Student: A methionine on one of the target's helices lies against three side chains of the starting minibinder. The target is a SWIM zinc finger family protein from Bacillales.

Target sequence: MTNTDMLINSLDRAMMESLKVFRQGSVGSEQNFVVVNHENQDAYEVVVDNGIIQKCTCPHSTHRKAVCKHMLKVSMKMKMDIEQLKRVEF

Starting binder: GKKKGFFDAIMEAMIAVVARYSKDGDAPEKLKKLLESEDFDVDEFSDQFRKFKKSLSKKDAKEMMKDVKKGFRKVLKKFGFDVDDDD

Predicted starting complex, target first:
Amino acid sequence: MTNTDMLINSLDRAMMESLKVFRQGSVGSEQNFVVVNHENQDAYEVVVDNGIIQKCTCPHSTHRKAVCKHMLKVSMKMKMDIEQLKRVEF
Amino acid sequence: GKKKGFFDAIMEAMIAVVARYSKDGDAPEKLKKLLESEDFDVDEFSDQFRKFKKSLSKKDAKEMMKDVKKGFRKVLKKFGFDVDDDD
């Protein structure tokens, strides 16, 4: 599966799954979010620093080193530019 | 207008597809109002999109999601992602 195909699938999941984004707080320039999936009760942390997503703790992000649905949902909530999403390093 | 961002383009592509499947235009108009709201809430946008999808037959919902993914590909290509030709 290509990176673009993974991104399309993650966009689909971000919109179709029952994901809720909760802002946990900030430390300096770093903002922390928890994304809860009410379909399976999973909860994962997304870290944003200066408007750039740093990481998500979910298996998709950590194992496939790719943008996951949780990152995308936070990106949509924050109305990030696509350049900020392209800067994610794995 | 102003240059539209990537995620605005993604959600507009979803609205355009919803408009093709909506008989009365209520769902695409509601989604459009949510997207244009000063207090935009992506969770509510997603919930309303999912509600509309559930109102369709299984066949129509499957076809709509196929069209949504095509729309996503076009937006990704427009914003410089390498969109592979699977066919």

What surrounds that methionine?

Tutor: It is the target's Met15, part of a hydrophobic surface with Leu7, Ile8, Leu11 and Met16. Target Leu72, Met76, Ile82 and Leu85 extend that surface, and several lysines border it. All structures and outcomes here are computed predictions, and none has been measured.

Student: How does the binder fare with Val42→Phe/Arg50→Glu?

Tutor: It scores below the starting design, our running best. Val42 touches target Lys73, Met76 and Lys77, whereas the larger Phe reaches only Met76. Arg50 lies against target Met16 and hydrogen-bonds to the Glu17 backbone, but Glu only grazes Met16. Either loss could outweigh removing a positive charge near target Lys20.

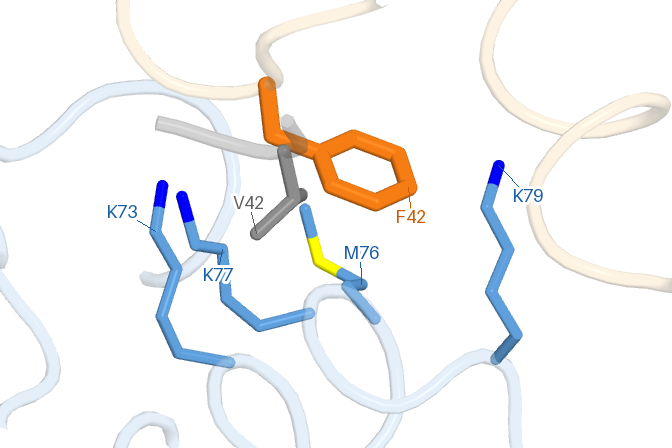
Val42→Phe near target Lys73, Met76, Lys77 and Lys79, with the old side chain gray, the new orange and target residues blue. The close-ups each come from a single predicted structure, whose polar contacts are dashed; the discussion ignores those that don't recur across predictions.

Student: And Ile10→Ala/Phe72→Leu/Phe79→Ile?

Tutor: This also scores below the running best. Ala10 loses isoleucine's contact with target Leu11, and Leu72 keeps Leu11 but gives up target Ile8. Binder Ile79 still meets target Ile82. Smaller side chains probably cover the hydrophobic helix less well, though no single replacement can be blamed.

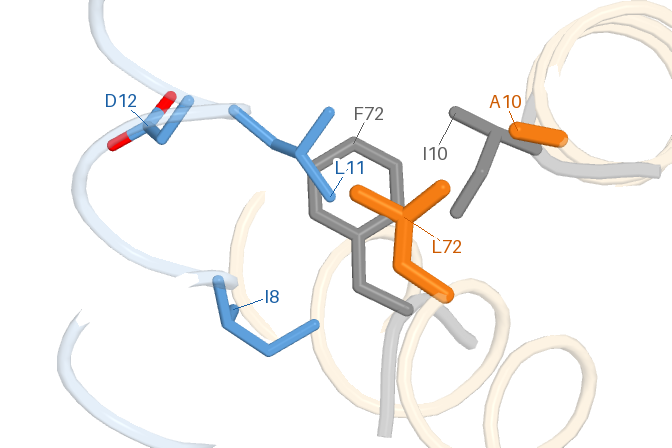
Phe72→Leu and Ile10→Ala beside target Ile8, Leu11 and Asp12.

Student: What about Phe40→Ile/Asp43→Pro/Phe81→Leu?

Tutor: It scores about level, so the running best stays. Positions 40 and 43 let go of target Lys79 and Lys20 respectively, while Leu81 keeps target Ile82 and Lys86 but loses Leu7. New hydrogen bonds from binder Ser46 and Arg50 to the target backbone may compensate.

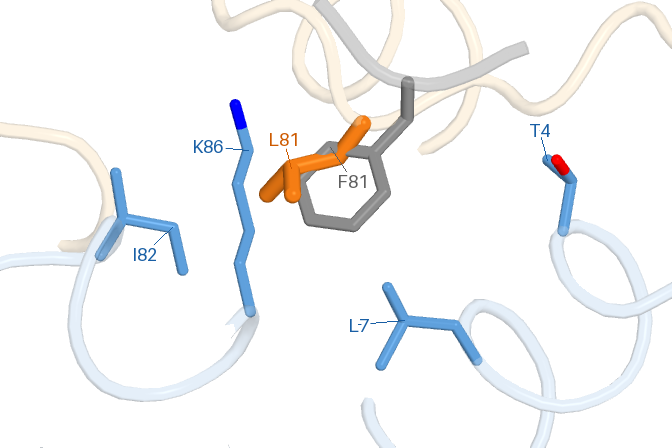
Phe81→Leu with target Thr4, Leu7, Ile82 and Lys86.

Student: What does Phe40→Met/Ser46→Val/Phe72→Met do?

Tutor: The design roughly ties the running best and is not kept. Met40 loses target Lys79. Val46 still touches target Met15 but lacks serine's hydroxyl for bonding to Lys73. The flexible Met72 holds target Leu11 and trades Ile8 for Asp12. New salt bridges from binder Asp41 and Asp43 to target Lys77 may offset the losses.

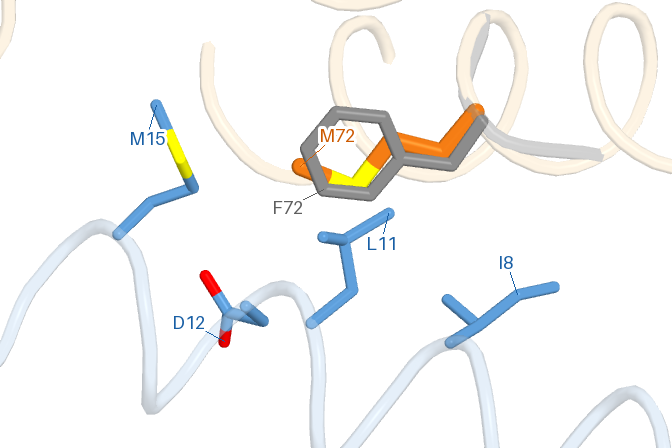
Phe72→Met among target Ile8, Leu11, Asp12 and Met15.

Student: And Phe79→Tyr/Gly80→Ala/Asp84→Glu?

Tutor: Again it scores about even, and nothing carries forward. The old residues touch target Ile82, Lys86 (only lightly) and Thr2 respectively, and none of the new ones holds a steady contact. This edge of the interface seems forgiving.

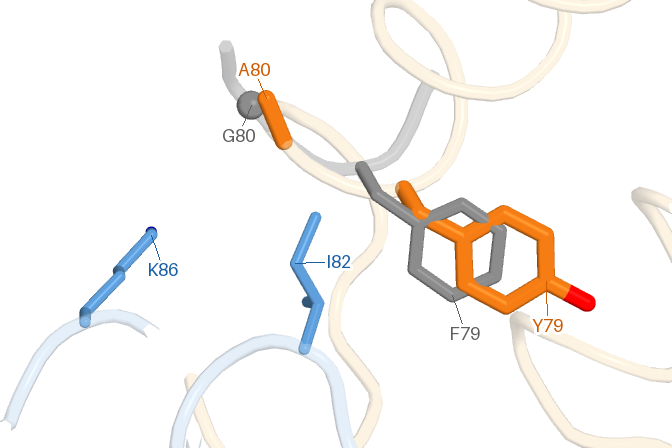
Phe79→Tyr and Gly80→Ala near target Ile82 and Lys86.

Student: How about Phe72→Trp alone?

Tutor: It scores above the running best and takes its place. Phe covers target Ile8 and Leu11, and Trp keeps both while adding Asp12 and Met15. Its broader ring system spans more of the helix face, which probably explains the gain. Neither Leu nor Met at this position keeps Ile8.

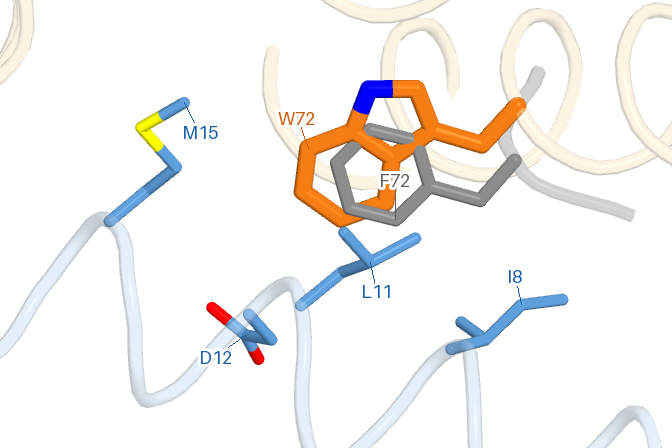
Phe72→Trp with target Ile8, Leu11, Asp12 and Met15.

Student: With Trp72 in place, what about Ser46→Ala/Leu76→Phe/Asp82→Pro?

Tutor: There is no clear change, so these are dropped. Binder Phe76 adds target Thr4 and Leu11 to leucine's Leu7 and Ile8. Pro82 preserves the backbone hydrogen bond to Thr4. However, Ala46 loses the bond to target Lys73 and only brushes Met15, and binder Asp8 loses its salt bridge to target Lys79. Gains and losses may cancel.

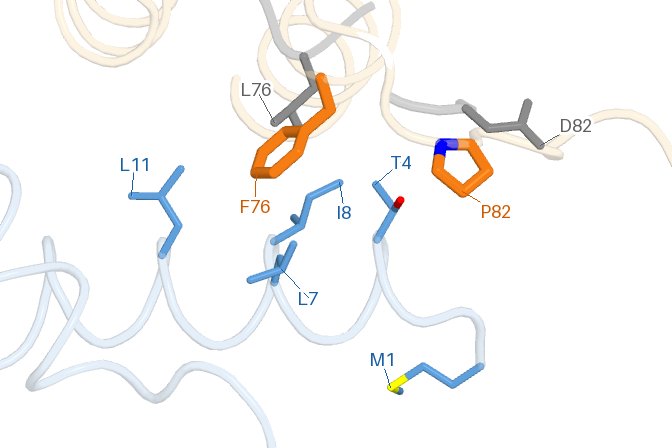
Leu76→Phe and Asp82→Pro beside target Met1, Thr4, Leu7, Ile8 and Leu11.

Student: What happens with Phe6→Tyr/Met14→Tyr/Asp47→Tyr?

Tutor: That design scores far below the running best. Tyr6 keeps target Ile82, adds Asp81 and Leu85, and hydrogen-bonds to Ser75, but the neighboring binder Phe7 loses target Leu72, Ser75 and Leu85. Tyr14 still touches target Met15, while uncharged Tyr47 forfeits the salt bridge to target Lys20. Disturbed hydrophobic packing and a lost charge pair could both contribute.

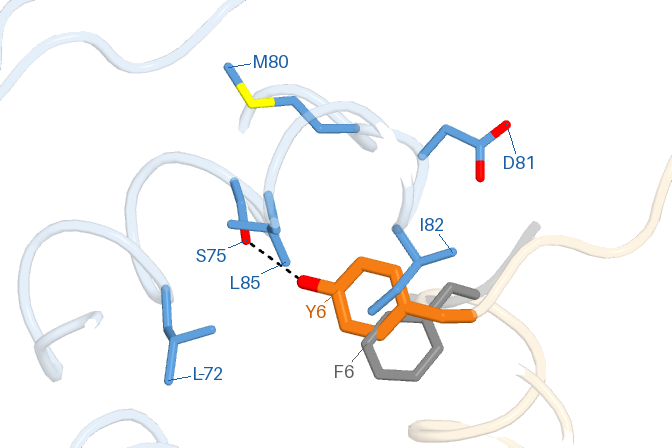
Phe6→Tyr with target Leu72, Ser75, Met80, Asp81, Ile82 and Leu85.

Student: And Val42→Leu/Asp43→Asn?

Tutor: The pair scores below the running best. Leu42 keeps valine's contacts and adds target Met15, while binder Ser46 loses Met15. Asn43 stays against target Lys20 but lacks the hydrogen bond that Asp makes to the Val21 backbone. The longer leucine may unsettle its neighbors, though the two effects cannot be separated here.

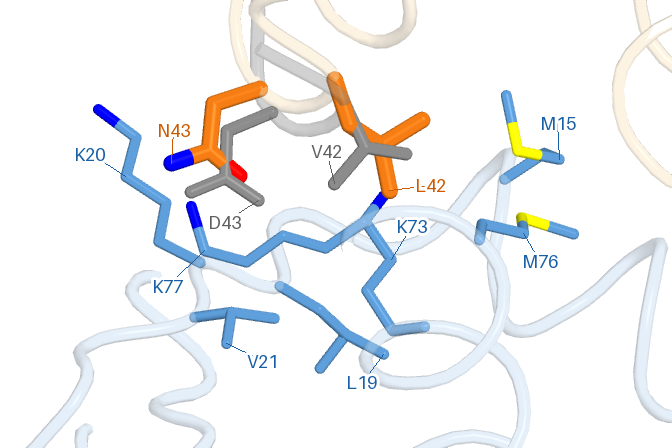
Val42→Leu and Asp43→Asn near target Met15, Leu19, Lys20, Val21, Lys73, Met76 and Lys77.

Student: What does Phe45→Thr do?

Tutor: It scores below the running best. Phe45 rests on target Met15, which the short, polar threonine hardly reaches. Aromatic rings pair well with methionine's sulfur-containing side chain, so losing that cover is the likely cost.

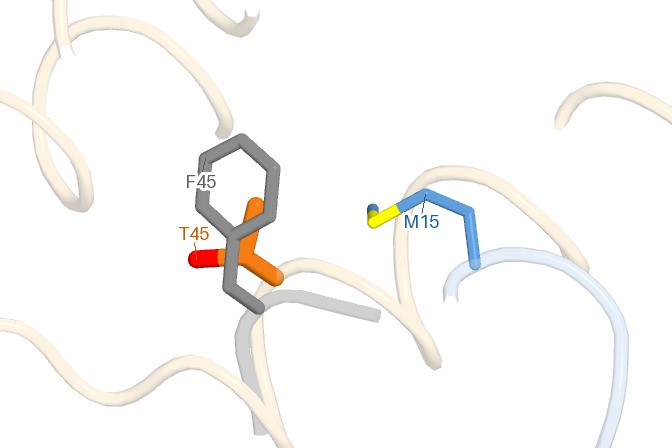
Phe45→Thr beside target Met15.

Student: And Phe6→Tyr by itself?

Tutor: It too scores below the running best. Tyr keeps target Ile82 and hydrogen-bonds to Ser75, and binder Phe7 again loses target Leu72, Ser75 and Leu85. The new bond apparently does not repay the packing lost next door.

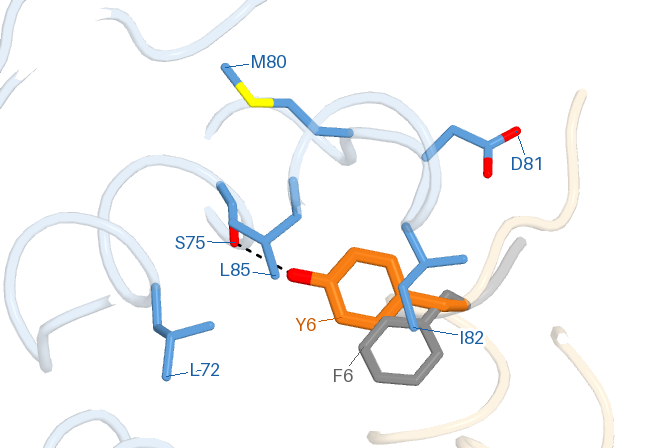
Phe6→Tyr near target Leu72, Ser75, Met80, Asp81, Ile82 and Leu85.

Student: How does Asp43→Asn/Lys53→His fare?

Tutor: It scores above the running best, so both replacements carry forward. This time Asn43 keeps both the contact with target Lys20 and the bond to the Val21 backbone. His53 lies against target Met16, as Lys does. These unchanged contacts do not explain the gain, and neither replacement can claim it alone.

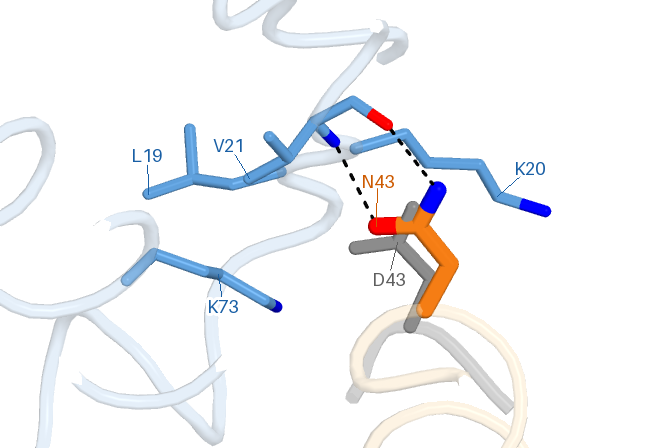
Asp43→Asn with target Leu19, Lys20, Val21 and Lys73.

Student: What about Leu76→Ile/Asp87→Arg?

Tutor: It scores about the same as the new running best, which stands. Ile76 keeps target Leu7 and Ile8 and adds Thr4, a modest change between similar hydrophobic residues. Position 87 has no lasting target contact with either charge.

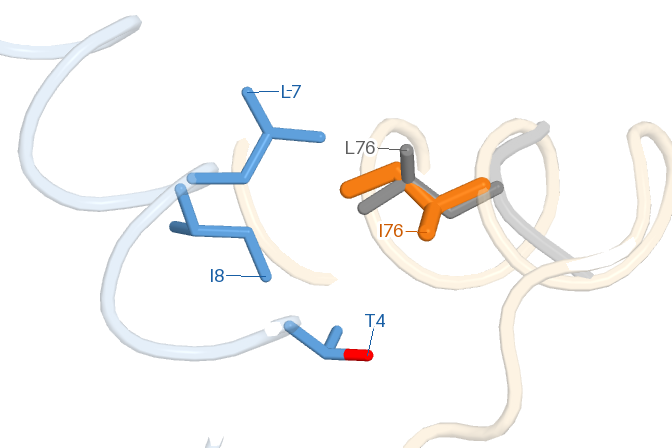
Leu76→Ile beside target Thr4, Leu7 and Ile8.

Student: And Val42→Ile/Asp47→Asn/Phe81→Ala?

Tutor: The result is level, and the design is set aside. Ile42 retains target Val21, Lys73, Met76 and Lys77 and adds Met15. Asn47 loses the salt bridge to target Lys20, and Ala81 keeps only target Ile82, dropping Leu7 and Lys86. Either those losses are cheap or the isoleucine offsets them.

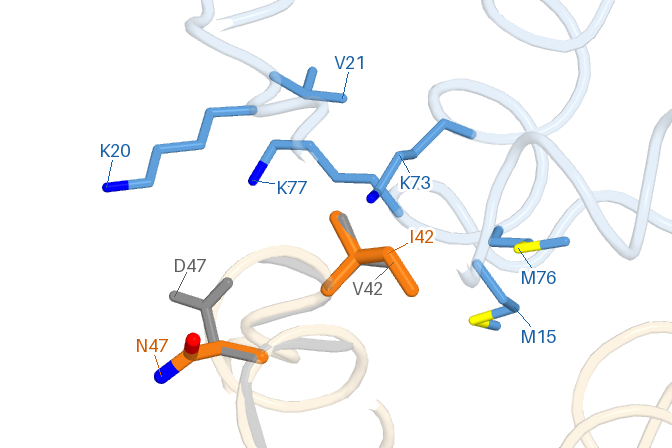
Val42→Ile and Asp47→Asn near target Met15, Lys20, Val21, Lys73, Met76 and Lys77.

Student: What does Gly1→Ser do?

Tutor: It scores on a par with the running best and is not kept. Neither residue makes steady contact with the target from this end of the binder.

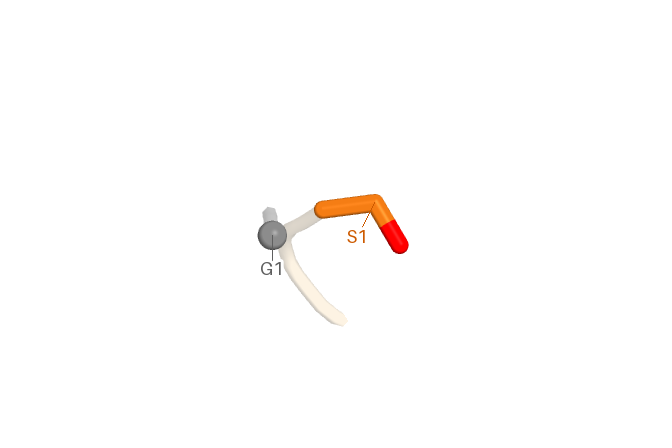
Gly1→Ser, with no target residue close enough to be drawn.

Student: How about Phe45→Ile?

Tutor: That scores below the running best. Like threonine, isoleucine only skims target Met15, and the design falls short even though binder Phe49 and Trp72 pick up contact with that methionine. Hydrophobicity alone seems insufficient at position 45, where reach or a broad ring probably matters.

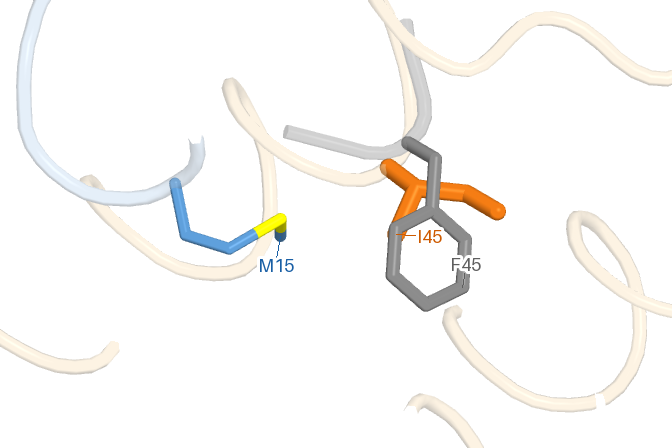
Phe45→Ile beside target Met15.

Student: And Phe6→Tyr/Arg73→Met?

Tutor: Together they roughly match the running best, which remains. Tyr6 adds target Asp81 and Leu85 to Ile82, without bonding to Ser75. Binder Phe7 loses target Leu72 and Ser75 but is spared the loss of Leu85. Met73 touches target Thr4, where Arg touches Ile8. The milder disturbance of Phe7 may help, as may the methionine.

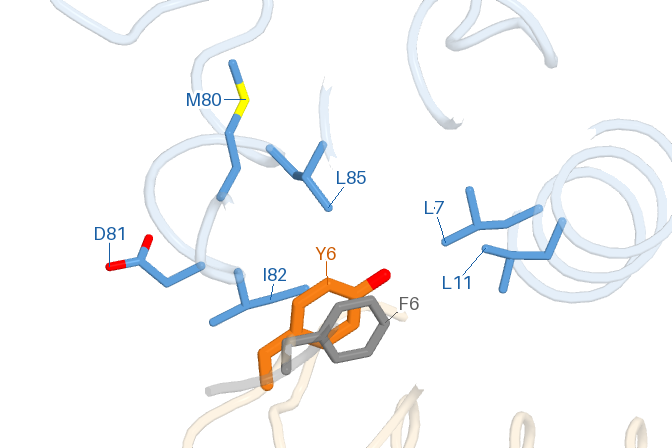
Phe6→Tyr with target Leu7, Leu11, Met80, Asp81, Ile82 and Leu85.

Student: What about Phe6→Asp/Phe45→Trp/Leu76→Phe?

Tutor: It scores above the running best and replaces it. Asp6 gives up the ring's packing against target Ile82 and only skirts Lys79 through Ile82, while binder Phe7 gains a backbone hydrogen bond to target Met80. Trp45 keeps an aromatic face on target Met15. Phe76 extends from target Leu7 and Ile8 to Thr4, Leu11 and Ile82. Broader packing and the new bond plausibly help, but credit belongs to the set, especially as Phe76 also appears in a design that only ties.

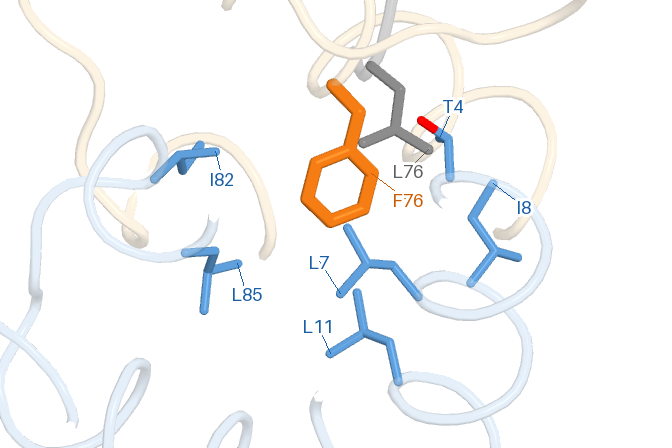
Leu76→Phe among target Thr4, Leu7, Ile8, Leu11, Ile82 and Leu85.

Student: Which design is best overall?

Tutor: That one, carrying Phe6→Asp/Asp43→Asn/Phe45→Trp/Lys53→His/Phe72→Trp/Leu76→Phe. It scores far above the start, with a confidently predicted interface.

Final binder: GKKKGDFDAIMEAMIAVVARYSKDGDAPEKLKKLLESEDFDVNEWSDQFRKFHKSLSKKDAKEMMKDVKKGWRKVFKKFGFDVDDDD

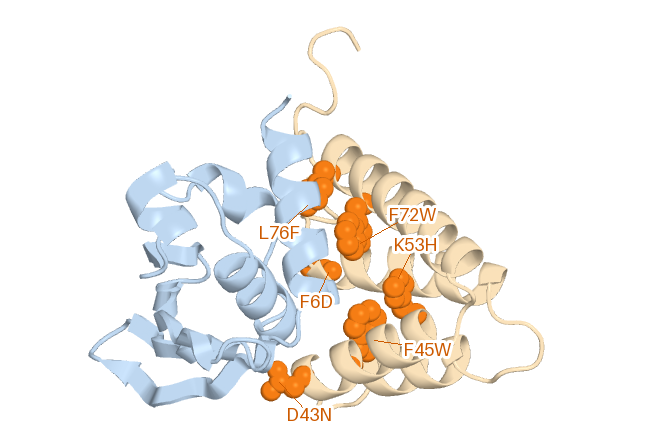
The whole final complex, with the target pale blue, the binder pale orange and side chains that differ from the start as orange spheres.

Student: So what does this target want from a binder?

Tutor: The predictions favor broad aromatic cover of the target helix running from Leu7 to Met16. The clearest evidence is for Trp at binder position 72, spanning target Ile8 to Met15, and for an aromatic at 45, over Met15. Phe76 fits beside them, though its separate benefit is unproven. Binder Phe7 appears to anchor the other patch, around target Leu72, Met76, Ile82 and Leu85, with Val or Ile at binder position 42 against target Met76.

Polar contacts line the rim: binder Asp8, Asp47 and Lys69 pair with target Lys79, Lys20 and Asp12 respectively, and binder Asn43 bonds to the target's Val21 backbone. Some such contacts can be lost without a clear predicted penalty.

The predictions argue against Thr or Ile at binder position 45, and against Tyr at 6, which tends to loosen Phe7. Phe or Leu at 42 and trimming positions 10 and 72 together also look risky, though those appear only alongside other replacements. The binder's two ends seem to matter little.